Researcher: The target is a bacterial immunity protein Imm33 domain-containing protein.

Target sequence: MNKKFKLSADEIGPVATGFGSCFASDHITVEGRKVGFMYREAPDNELDSGWRFLSGLETQEYLDNPDHLSIYDVNTIANYDASIAKHLTASVGSAFAKAENGEFIEEAAPSDPDA

Starting antibody Fv: VH: EVQLVESGGGLVQPGGSLRLSCAASGFSIRYFGMNWVRQAPGKGLEWVGEIEFVLLNPTTHYAESVKGRFTISRDDSKNSLYLQMNSLKTEDTAVYYCARDPGFLRFNRSKKPRADPWGQGTTVTVSS VL: DIVMTQTPLSLSVTPGQPASISCKSSQSLDSDDGLTRLNWVLQKPGQSPQRLIYEVSNRYSGVPDRFSGSGSGTDFTLKISRVEAEDVGVYYCMQTKSLYTFGQGTKLEIK

Backbone model:
């Protein structure tokens, strides 16, 4: 029923407050992995920043299961990986992938080939 | 105008090697899984292998009939998929197709999907 | 490995009449995520394969509604309610639960 998060509420501090909500995979919050891919799409609602955070190691089968994705405050994800913070002001349509050296490199965002 | 085009087929002797290419246009292969499927003359479709969608560490899987002899790779900068075929046997004679699998971003869309494309195929003949 | 068995292997149908193709898998195609990984593919004469149906019963965009899929677990069926001349070709079921495997194909002809 409830997930076992790697960080408790006591371990969440102010790292990147005020950005609103986001989606993130359980790889980050349950398994404790760092963010490997982040992209910003159109917000679903007024609380949604549009940010989506993945480890980049999720399979298609893993992502097909919506239970593996949840809504968080962006600040919560920044506590799991503070390196996202400097990219959070990027516009809708931005995407960043973590290179082998650990630095995020901007790339063209995924697009719907059926649009 | 999503399209896949295979090339590199030809005649080769048993024990030889060939490299097939699959050029994609109209989409980025980085965000999709990709497959190779073959069809021997007068026979049905047989899966050869895949490069699975995993954004930072894409992995490959192979049918037992080709494992250890065939290698799938891709070059995102050229938007191309490859099949390196080594130690070819006469039973590898077939038309080889590449095919796209679904991408990871479809979970946020409610649109009825268009069919993921197949290429037109390239013919490999392994004969003495 | 999951074996896919189609019946019949050949089918000859008068235009306007229904057709039915059975596909059986050696293992359940139900996944833990609640999806059933069964697809249907058509290869028309002289053409590349084309996708018809995903997840048992969902038609891709542009597929006529005379095509319908059904089934669960290990037993699946493709039906064509009124066969047309353009429907000739070989129909394959395909599982994607554990790697990929195709059925042997069912050749549909007009008589």
């Amino acid at each position: 029923m409830n997930k076992k998060f790697k960080l408790s509420a006591d371990e969440i501090g102010p790292v990147a407050t005020g950005f609103g909500s986001c989606f993130a995979s359980d790889h980050i919050t349950v398994e404790g992995r760092k963010v490997g891919f982040m992209y910003r799409e159109a917000p679903d609602n007024e609380l949604d920043s549009g940010w989506r955070f993945l480890s980049g190691l999720e399979t298609q089968e893993y992502l097909d299961n919506p239970d593996h994705l949840s809504i968080y405050d962006v600040n919560t994800i920044a506590n799991y990986d503070a390196s996202i913070a400097k990219h959070l002001t990027a516009s809708v349509g931005s995407a960043f992938a973590k290179a082998e050296n650990g630095e995020f490199i901007e790339e063209a965002a995924p697009s719907d080939p059926d649009a | 105008e999503v399209q896949l085009v295979e090339s590199g087929g030809g005649l080769v002797q048993p024990g030889g090697s060939l490299r097939l290419s699959c050029a994609a246009s109209g989409f980025s292969i980085r965000y999709f899984g990709m497959n190779w499927v073959r069809q021997a003359p007068g026979k049905g479709l047989e899966w050869v292998g895949e490069i699975e969608f995993v954004l930072l560490n894409p992995t490959t899987h192979y049918a037992e009939s080709v494992k250890g002899r065939f290698t799938i790779s891709r070059d995102d900068s050229k938007n191309s998929l490859y099949l390196q075929m080594n130690s070819l046997k006469t039973e590898d004679t077939a038309v080889y197709y590449c095919a796209r699998d679904p991408g990871f971003l479809r979970f946020n869309r409610s649109k009825k999907p268009r069919a993921d494309p197949w290429g037109q195929g390239t013919t490999v003949t392994v004969s003495s | 490995d999951i074996v896919m068995t189609q019946t019949p292997l050949s089918l000859s149908v008068t235009p306007g009449q229904p057709a039915s193709i059975s596909c059986k898998s050696s293992q359940s195609l139900d996944s833990d995520d609640g999806l059933t990984r069964l697809n249907w593919v058509l290869q028309k004469p002289g053409q590349s394969p084309q996708r018809l149906i995903y997840e048992v019963s969902n038609r891709y965009s542009g597929v006529p509604d005379r095509f319908s899929g059904s089934g669960s677990g290990t037993d699946f069926t493709l039906k064509i309610s009124r066969v047309e001349a353009e429907d000739v070709g070989v129909y394959y079921c395909m599982q994607t639960k554990s790697l990929y495997t195709f059925g042997q194909g069912t050749k549909l002809e007009i008589k």

Modeller: Every gain, loss and neutral effect here, like every structure, is a computational estimate rather than a measurement.

Researcher: Numbering sequentially along each chain, what does VH F27->R in CDR-H1 do?

Modeller: Predicted binding is much weaker, so the start remains the current lead. VH F27 has no consistent contact with the target, and the variant cannot be placed reliably. Possibly the ring supports the loop from within, a job poorly suited to a charged side chain.

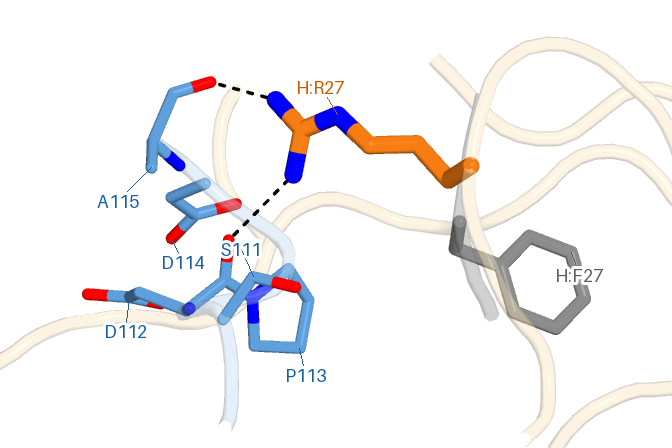
VH F27->R with target S111 to A115, showing the old side chain in gray, the new one in orange and target residues in blue. Throughout, dashed lines are the polar contacts of just the one model drawn; some don't hold up in repeat predictions, and the text doesn't count them.

Researcher: What about VH R30->K in CDR-H1 with VH L105->R in CDR-H3?

Modeller: The modelled interface deteriorates, and neither is kept. VH K30 retains the salt bridge to target E107 but not the packing. VH R105 gives up leucine's contacts with target Y39 and P110 to pair with target D64, which loses its bridge to VL R37. VH R106 gains a bridge to target E41. Competition between arginines may contribute, but the edits are not separated.

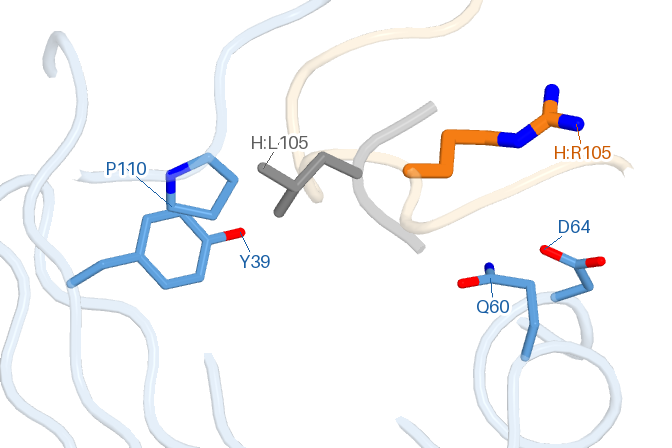
VH L105->R with target Y39, Q60, D64 and P110.

Researcher: And VH L105->V alone?

Modeller: Predicted binding is essentially unchanged, and leucine stays. The shorter valine no longer reaches target Y39 and P110, which suggests that this packing is dispensable.

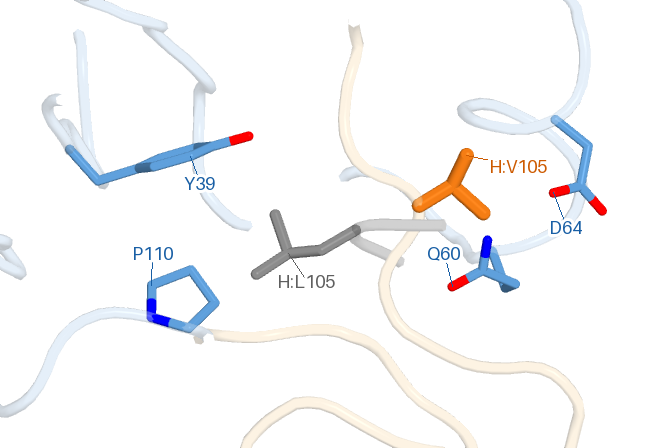
VH L105->V with target Y39, Q60, D64 and P110.

Researcher: Suppose VH L105->V comes with VH F53->H in CDR-H2.

Modeller: That pair is predicted to be very harmful and is dropped. In the current lead, VH F53 rests against target Q60; the variant has no dependable pose to compare. Since valine alone is tolerated, suspicion falls on the smaller, more polar histidine, or on the combination.

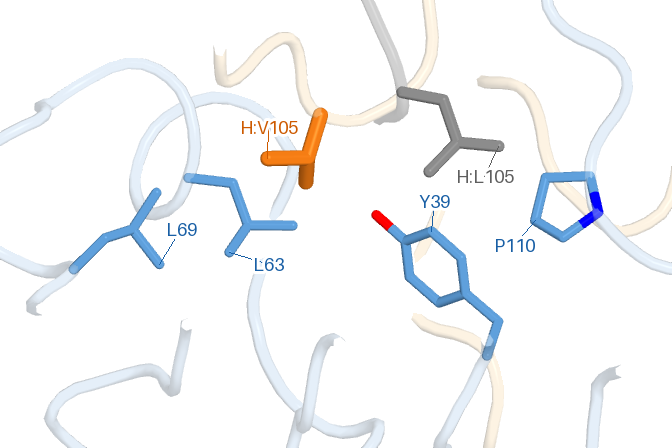
VH L105->V with target Y39, L63, L69 and P110.

Researcher: How does VH F104->M in CDR-H3 fare with VL D33->S in CDR-L1?

Modeller: Predicted binding is stronger, and this becomes the current lead. VH F104 lies against target L54 and L63 with a backbone hydrogen bond to target Q60, whereas methionine here packs against that glutamine. VL D33 touches only target N65. Serine keeps that contact, adds target D64, and hydrogen-bonds to target E61 through backbone and side chain.

Nearby, VL S31 and the VL D32 backbone also bond to target E61, and VL L35 meets target D64. Removing a negative charge plausibly lets the loop settle on this acidic helix, though the round cannot divide the credit.

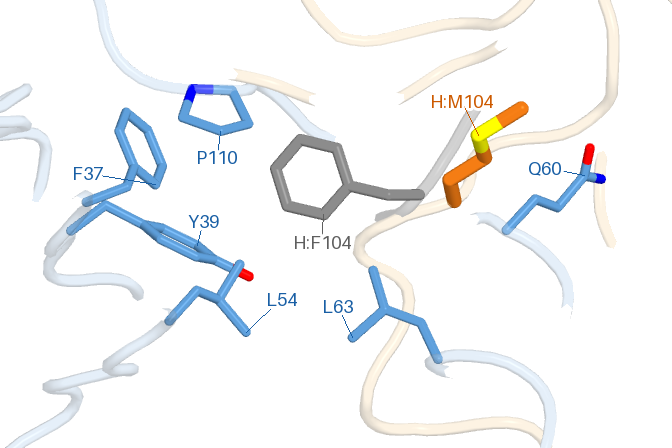
VH F104->M with target F37, Y39, L54, Q60, L63 and P110.

Researcher: What follows from VH F107->L in CDR-H3 plus VL S31->T in CDR-L1?

Modeller: Predicted binding is reduced, so both are left behind. VH F107 spreads across target F23, Y39, R52, L54 and L69, while leucine only grazes Y39 and L69. VL T31 loses serine's hydrogen bond to target E61, and VL D32 and S33 lose theirs too. Either the missing ring or a loop disturbed by threonine's extra methyl could be responsible.

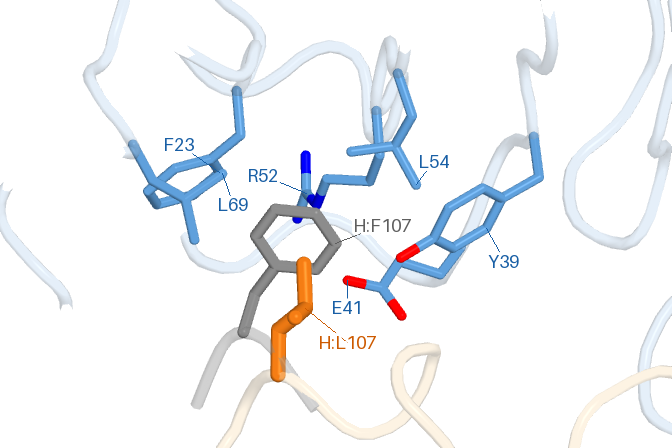
VH F107->L with target F23, Y39, E41, R52, L54 and L69.

Researcher: What about VH N108->R, also in CDR-H3?

Modeller: It is predicted to be harmless, but brings no gain and is not kept. Neither side chain engages the target consistently. A salt bridge between VH R109 and target D64 disappears at no apparent cost.

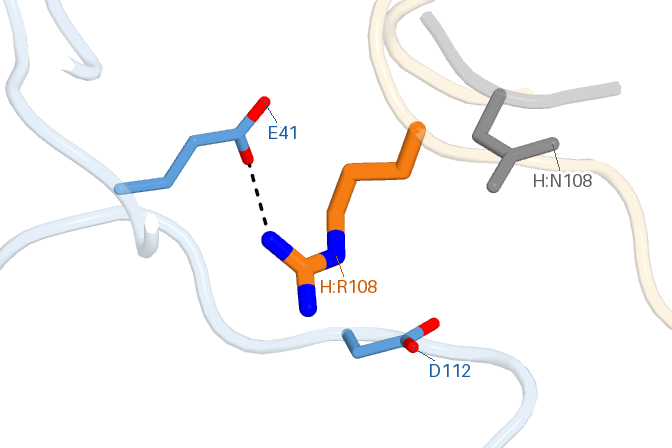
VH N108->R with target E41 and D112.

Researcher: And VH L56->I in CDR-H2?

Modeller: The modelled interface improves, and isoleucine joins the current lead. Both residues touch target G56 and hydrogen-bond to it backbone to backbone, but the other packing shifts from target G36 to L57. Branching closer to the backbone may suit this target loop. Farther away, VH R109 gains a hydrogen bond to the backbone of target L63.

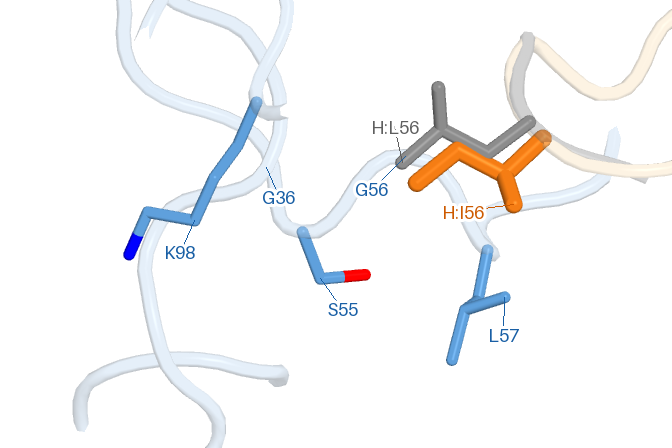
VH L56->I with target G36, S55, G56, L57 and K98.

Researcher: What happens with VH I56->V and VL D32->P in CDR-L1?

Modeller: Together they weaken predicted binding, and the current lead stands. Valine keeps isoleucine's contacts with target G56 and L57. Proline, which has no amide hydrogen, leans on target E61 in place of the backbone hydrogen bond. VH M104 also loses a contact it makes in the current lead with target L63. The missing hydrogen bond is a plausible cause, although valine's smaller size may matter too.

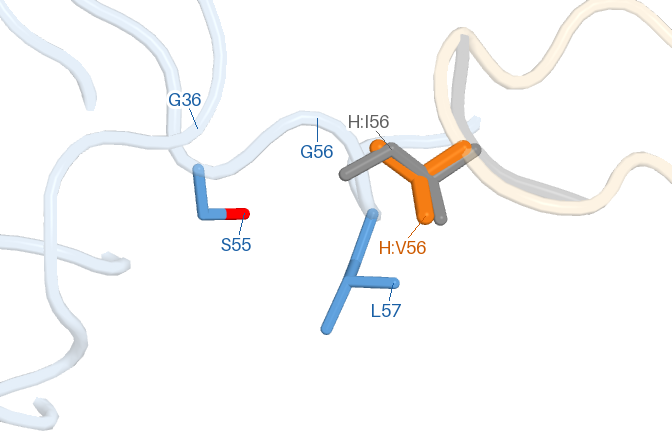
VH I56->V with target G36, S55, G56 and L57.

Researcher: How about VL D32->S with VH R106->S in CDR-H3?

Modeller: Predicted binding stays about level, and neither is adopted. VL S32 preserves the backbone bond to target E61 and adds a side-chain bond. VH S106 loses arginine's salt bridge to target D114 and just brushes target E41, while VH M104 and R109 let go of target L63. Gains and losses may cancel, or each may be minor.

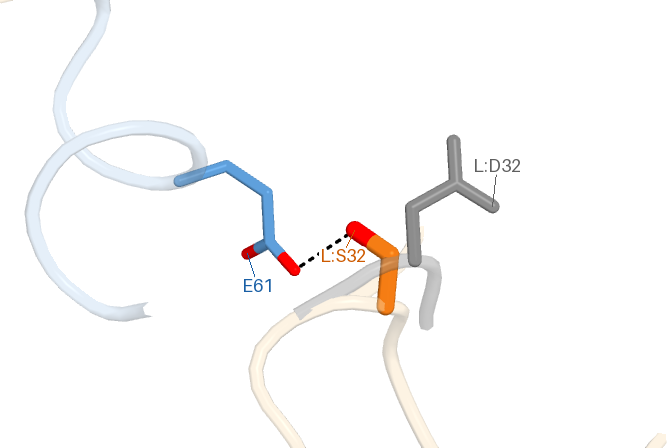
VL D32->S with target E61.

Researcher: What does VH Y31->M do in CDR-H1?

Modeller: This edit is predicted to be harmful, so tyrosine stays. Tyrosine covers target F37, A109 and P110 and hydrogen-bonds to target E107 and the A108 backbone. Methionine retains only the packing against F37 and P110. Packing also fades between VH R30 and target E107, and between VH M104 and target L63. New contacts from VH L105 to target L54 and VH R114 to target D114 do not compensate. The site seems to favor a ring with a hydroxyl.

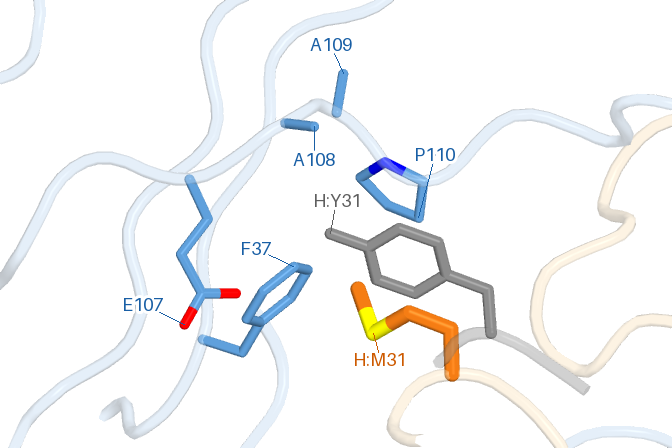
VH Y31->M with target F37 and E107 to P110.

Researcher: And VH L55->F in CDR-H2 with VH P102->L in CDR-H3?

Modeller: The modelled interface deteriorates sharply, and both are discarded. VH F55 keeps leucine's contacts with target F37 and G56, including the backbone bond, and adds target L54. VH L102 loses proline's faint touch on target Q60. Elsewhere, VH M104 and R109 release target L63, and the VH R114 backbone bonds to target D114. These contacts do not explain so large a drop; crowding by the ring or loss of proline's rigidity might.

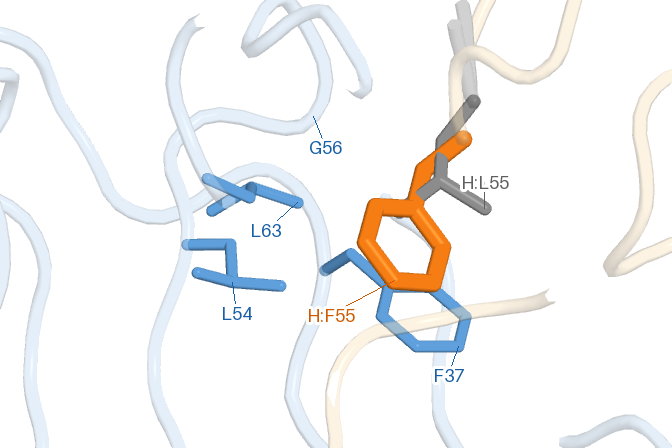
VH L55->F with target F37, L54, G56 and L63.

Researcher: What if VH S28->I in CDR-H1 accompanies VH N108->R?

Modeller: Predicted binding is improved, and both enter the current lead. VH S28 only skims target S111, whereas isoleucine sits against target A108, a suitable nonpolar partner. Unlike the unengaged asparagine, VH R108 now lies along target E41 and D112, forming a salt bridge with E41. VH R30 loses its packing against target E107, and VH R109 its bond to target L63. Arginine alone is neutral on an earlier lead, so the gain probably depends on VH I28 or on the combination.

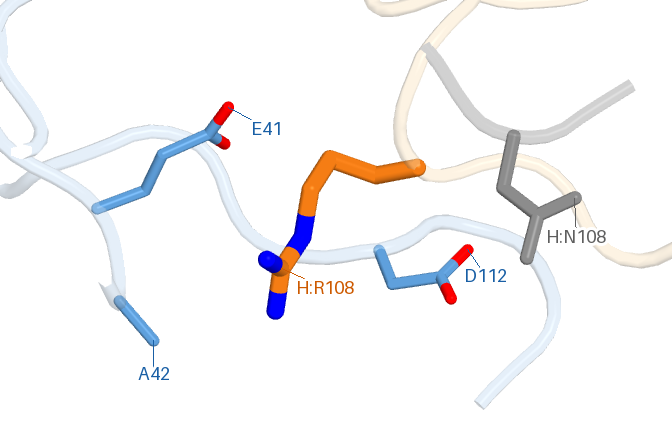
VH N108->R with target E41, A42 and D112, the old binder laid onto the new pose.

Researcher: How do VH M104->W and VH R108->K compare with that?

Modeller: They leave predicted binding about the same and are not carried forward. Tryptophan covers target L54 and L63, as methionine does in the current lead, but lacks its backbone bond to target Q60. Lysine touches target E41 without the salt bridge or the D112 contact. VH F53 gains packing against target L63, which may offset these losses.

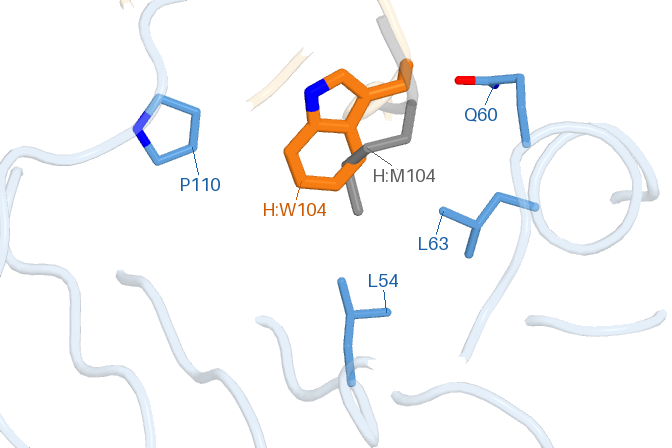
VH M104->W with target L54, Q60, L63 and P110.

Researcher: And VH M104->L with VL L35->N in CDR-L1?

Modeller: The pair is predicted to be harmless, without displacing the current lead. VH L104 moves from target L54, Q60 and L63 to target F37, Y39 and P110, and VL N35 keeps little of leucine's contact with target D64. VH L105 picks up target S111 and D112, while VH R108 leaves D112 and bridges to target D44. This surface appears to accept hydrophobic side chains in several arrangements.

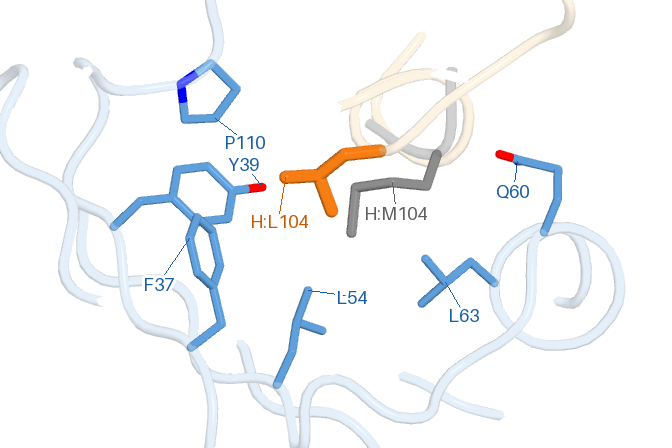
VH M104->L with target F37, Y39, L54, Q60, L63 and P110.

Researcher: What about VH S110->R in CDR-H3 with VL S33->D?

Modeller: Predicted binding is weaker, so both serines stay. VH R110 loses the backbone hydrogen bond to target D114. VL D33 keeps target N65 but gives up E61 and D64, and VL S31 loses its bond to target E61. VH R108 stops packing against target E41 and D112, though VH R30 regains packing against target E107. Charge repulsion at VL 33 fits both rounds involving that position, but neither isolates it.

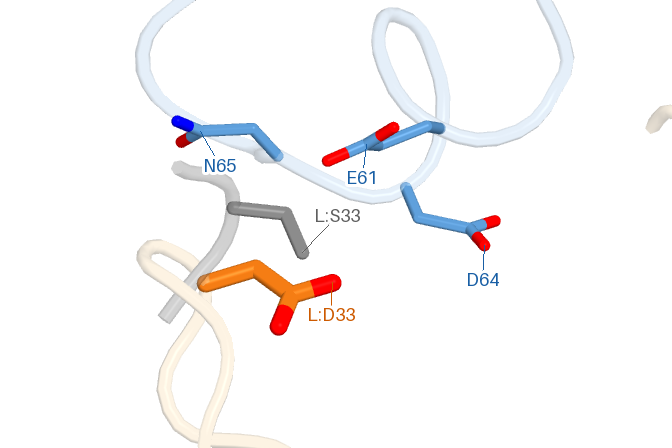
VL S33->D with target E61, D64 and N65.

Researcher: Which design ranks best overall?

Modeller: The one carrying VH S28->I, L56->I, F104->M and N108->R, with VL D33->S. Its predicted binding is far stronger than the start's, and its interface is modelled with confidence.

Its sequence: VH: EVQLVESGGGLVQPGGSLRLSCAASGFIIRYFGMNWVRQAPGKGLEWVGEIEFVLINPTTHYAESVKGRFTISRDDSKNSLYLQMNSLKTEDTAVYYCARDPGMLRFRRSKKPRADPWGQGTTVTVSS VL: DIVMTQTPLSLSVTPGQPASISCKSSQSLDSDSGLTRLNWVLQKPGQSPQRLIYEVSNRYSGVPDRFSGSGSGTDFTLKISRVEAEDVGVYYCMQTKSLYTFGQGTKLEIK

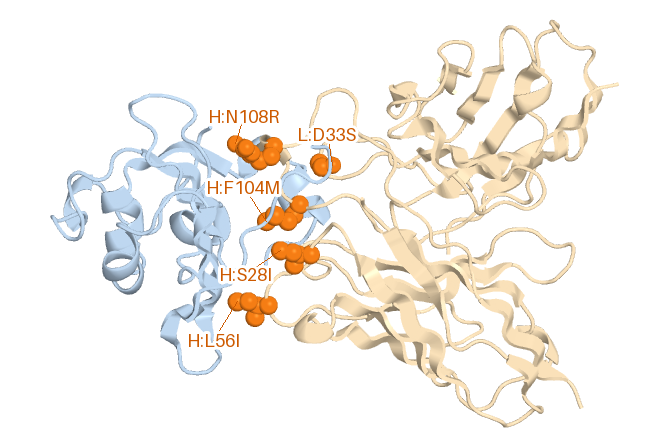
The whole final complex, with the target in pale blue, the binder in pale orange and side chains that differ from the start as orange spheres.

Researcher: So what does this target want from a binder?

Modeller: The predictions favor hydrophobic packing combined with polar partners for the target's acidic residues. Single edits give the clearest evidence: tyrosine over methionine at VH 31, against target F37 and E107 to P110, and isoleucine over leucine at VH 56, against target G56 and L57.

Paired edits suggest phenylalanine at VH 53 by target Q60 and at VH 107 over target F23 and L69, and a nonpolar VH 28 alongside a basic VH 108 near target E41. They also favor serines at VL 31 and 33, with a free backbone amide at VL 32, to hydrogen-bond to target E61. VH 104 accepts several hydrophobic side chains, and VH 105 tolerates valine.

The predictions argue against arginine at VH 27. Less certainly, because these come paired, they disfavor histidine at VH 53, arginine at VH 105 or 110, proline at VL 32, aspartate at VL 33, and VH F55 combined with L102. Although the target is acidic, extra positive charge alone does not reliably improve predicted binding.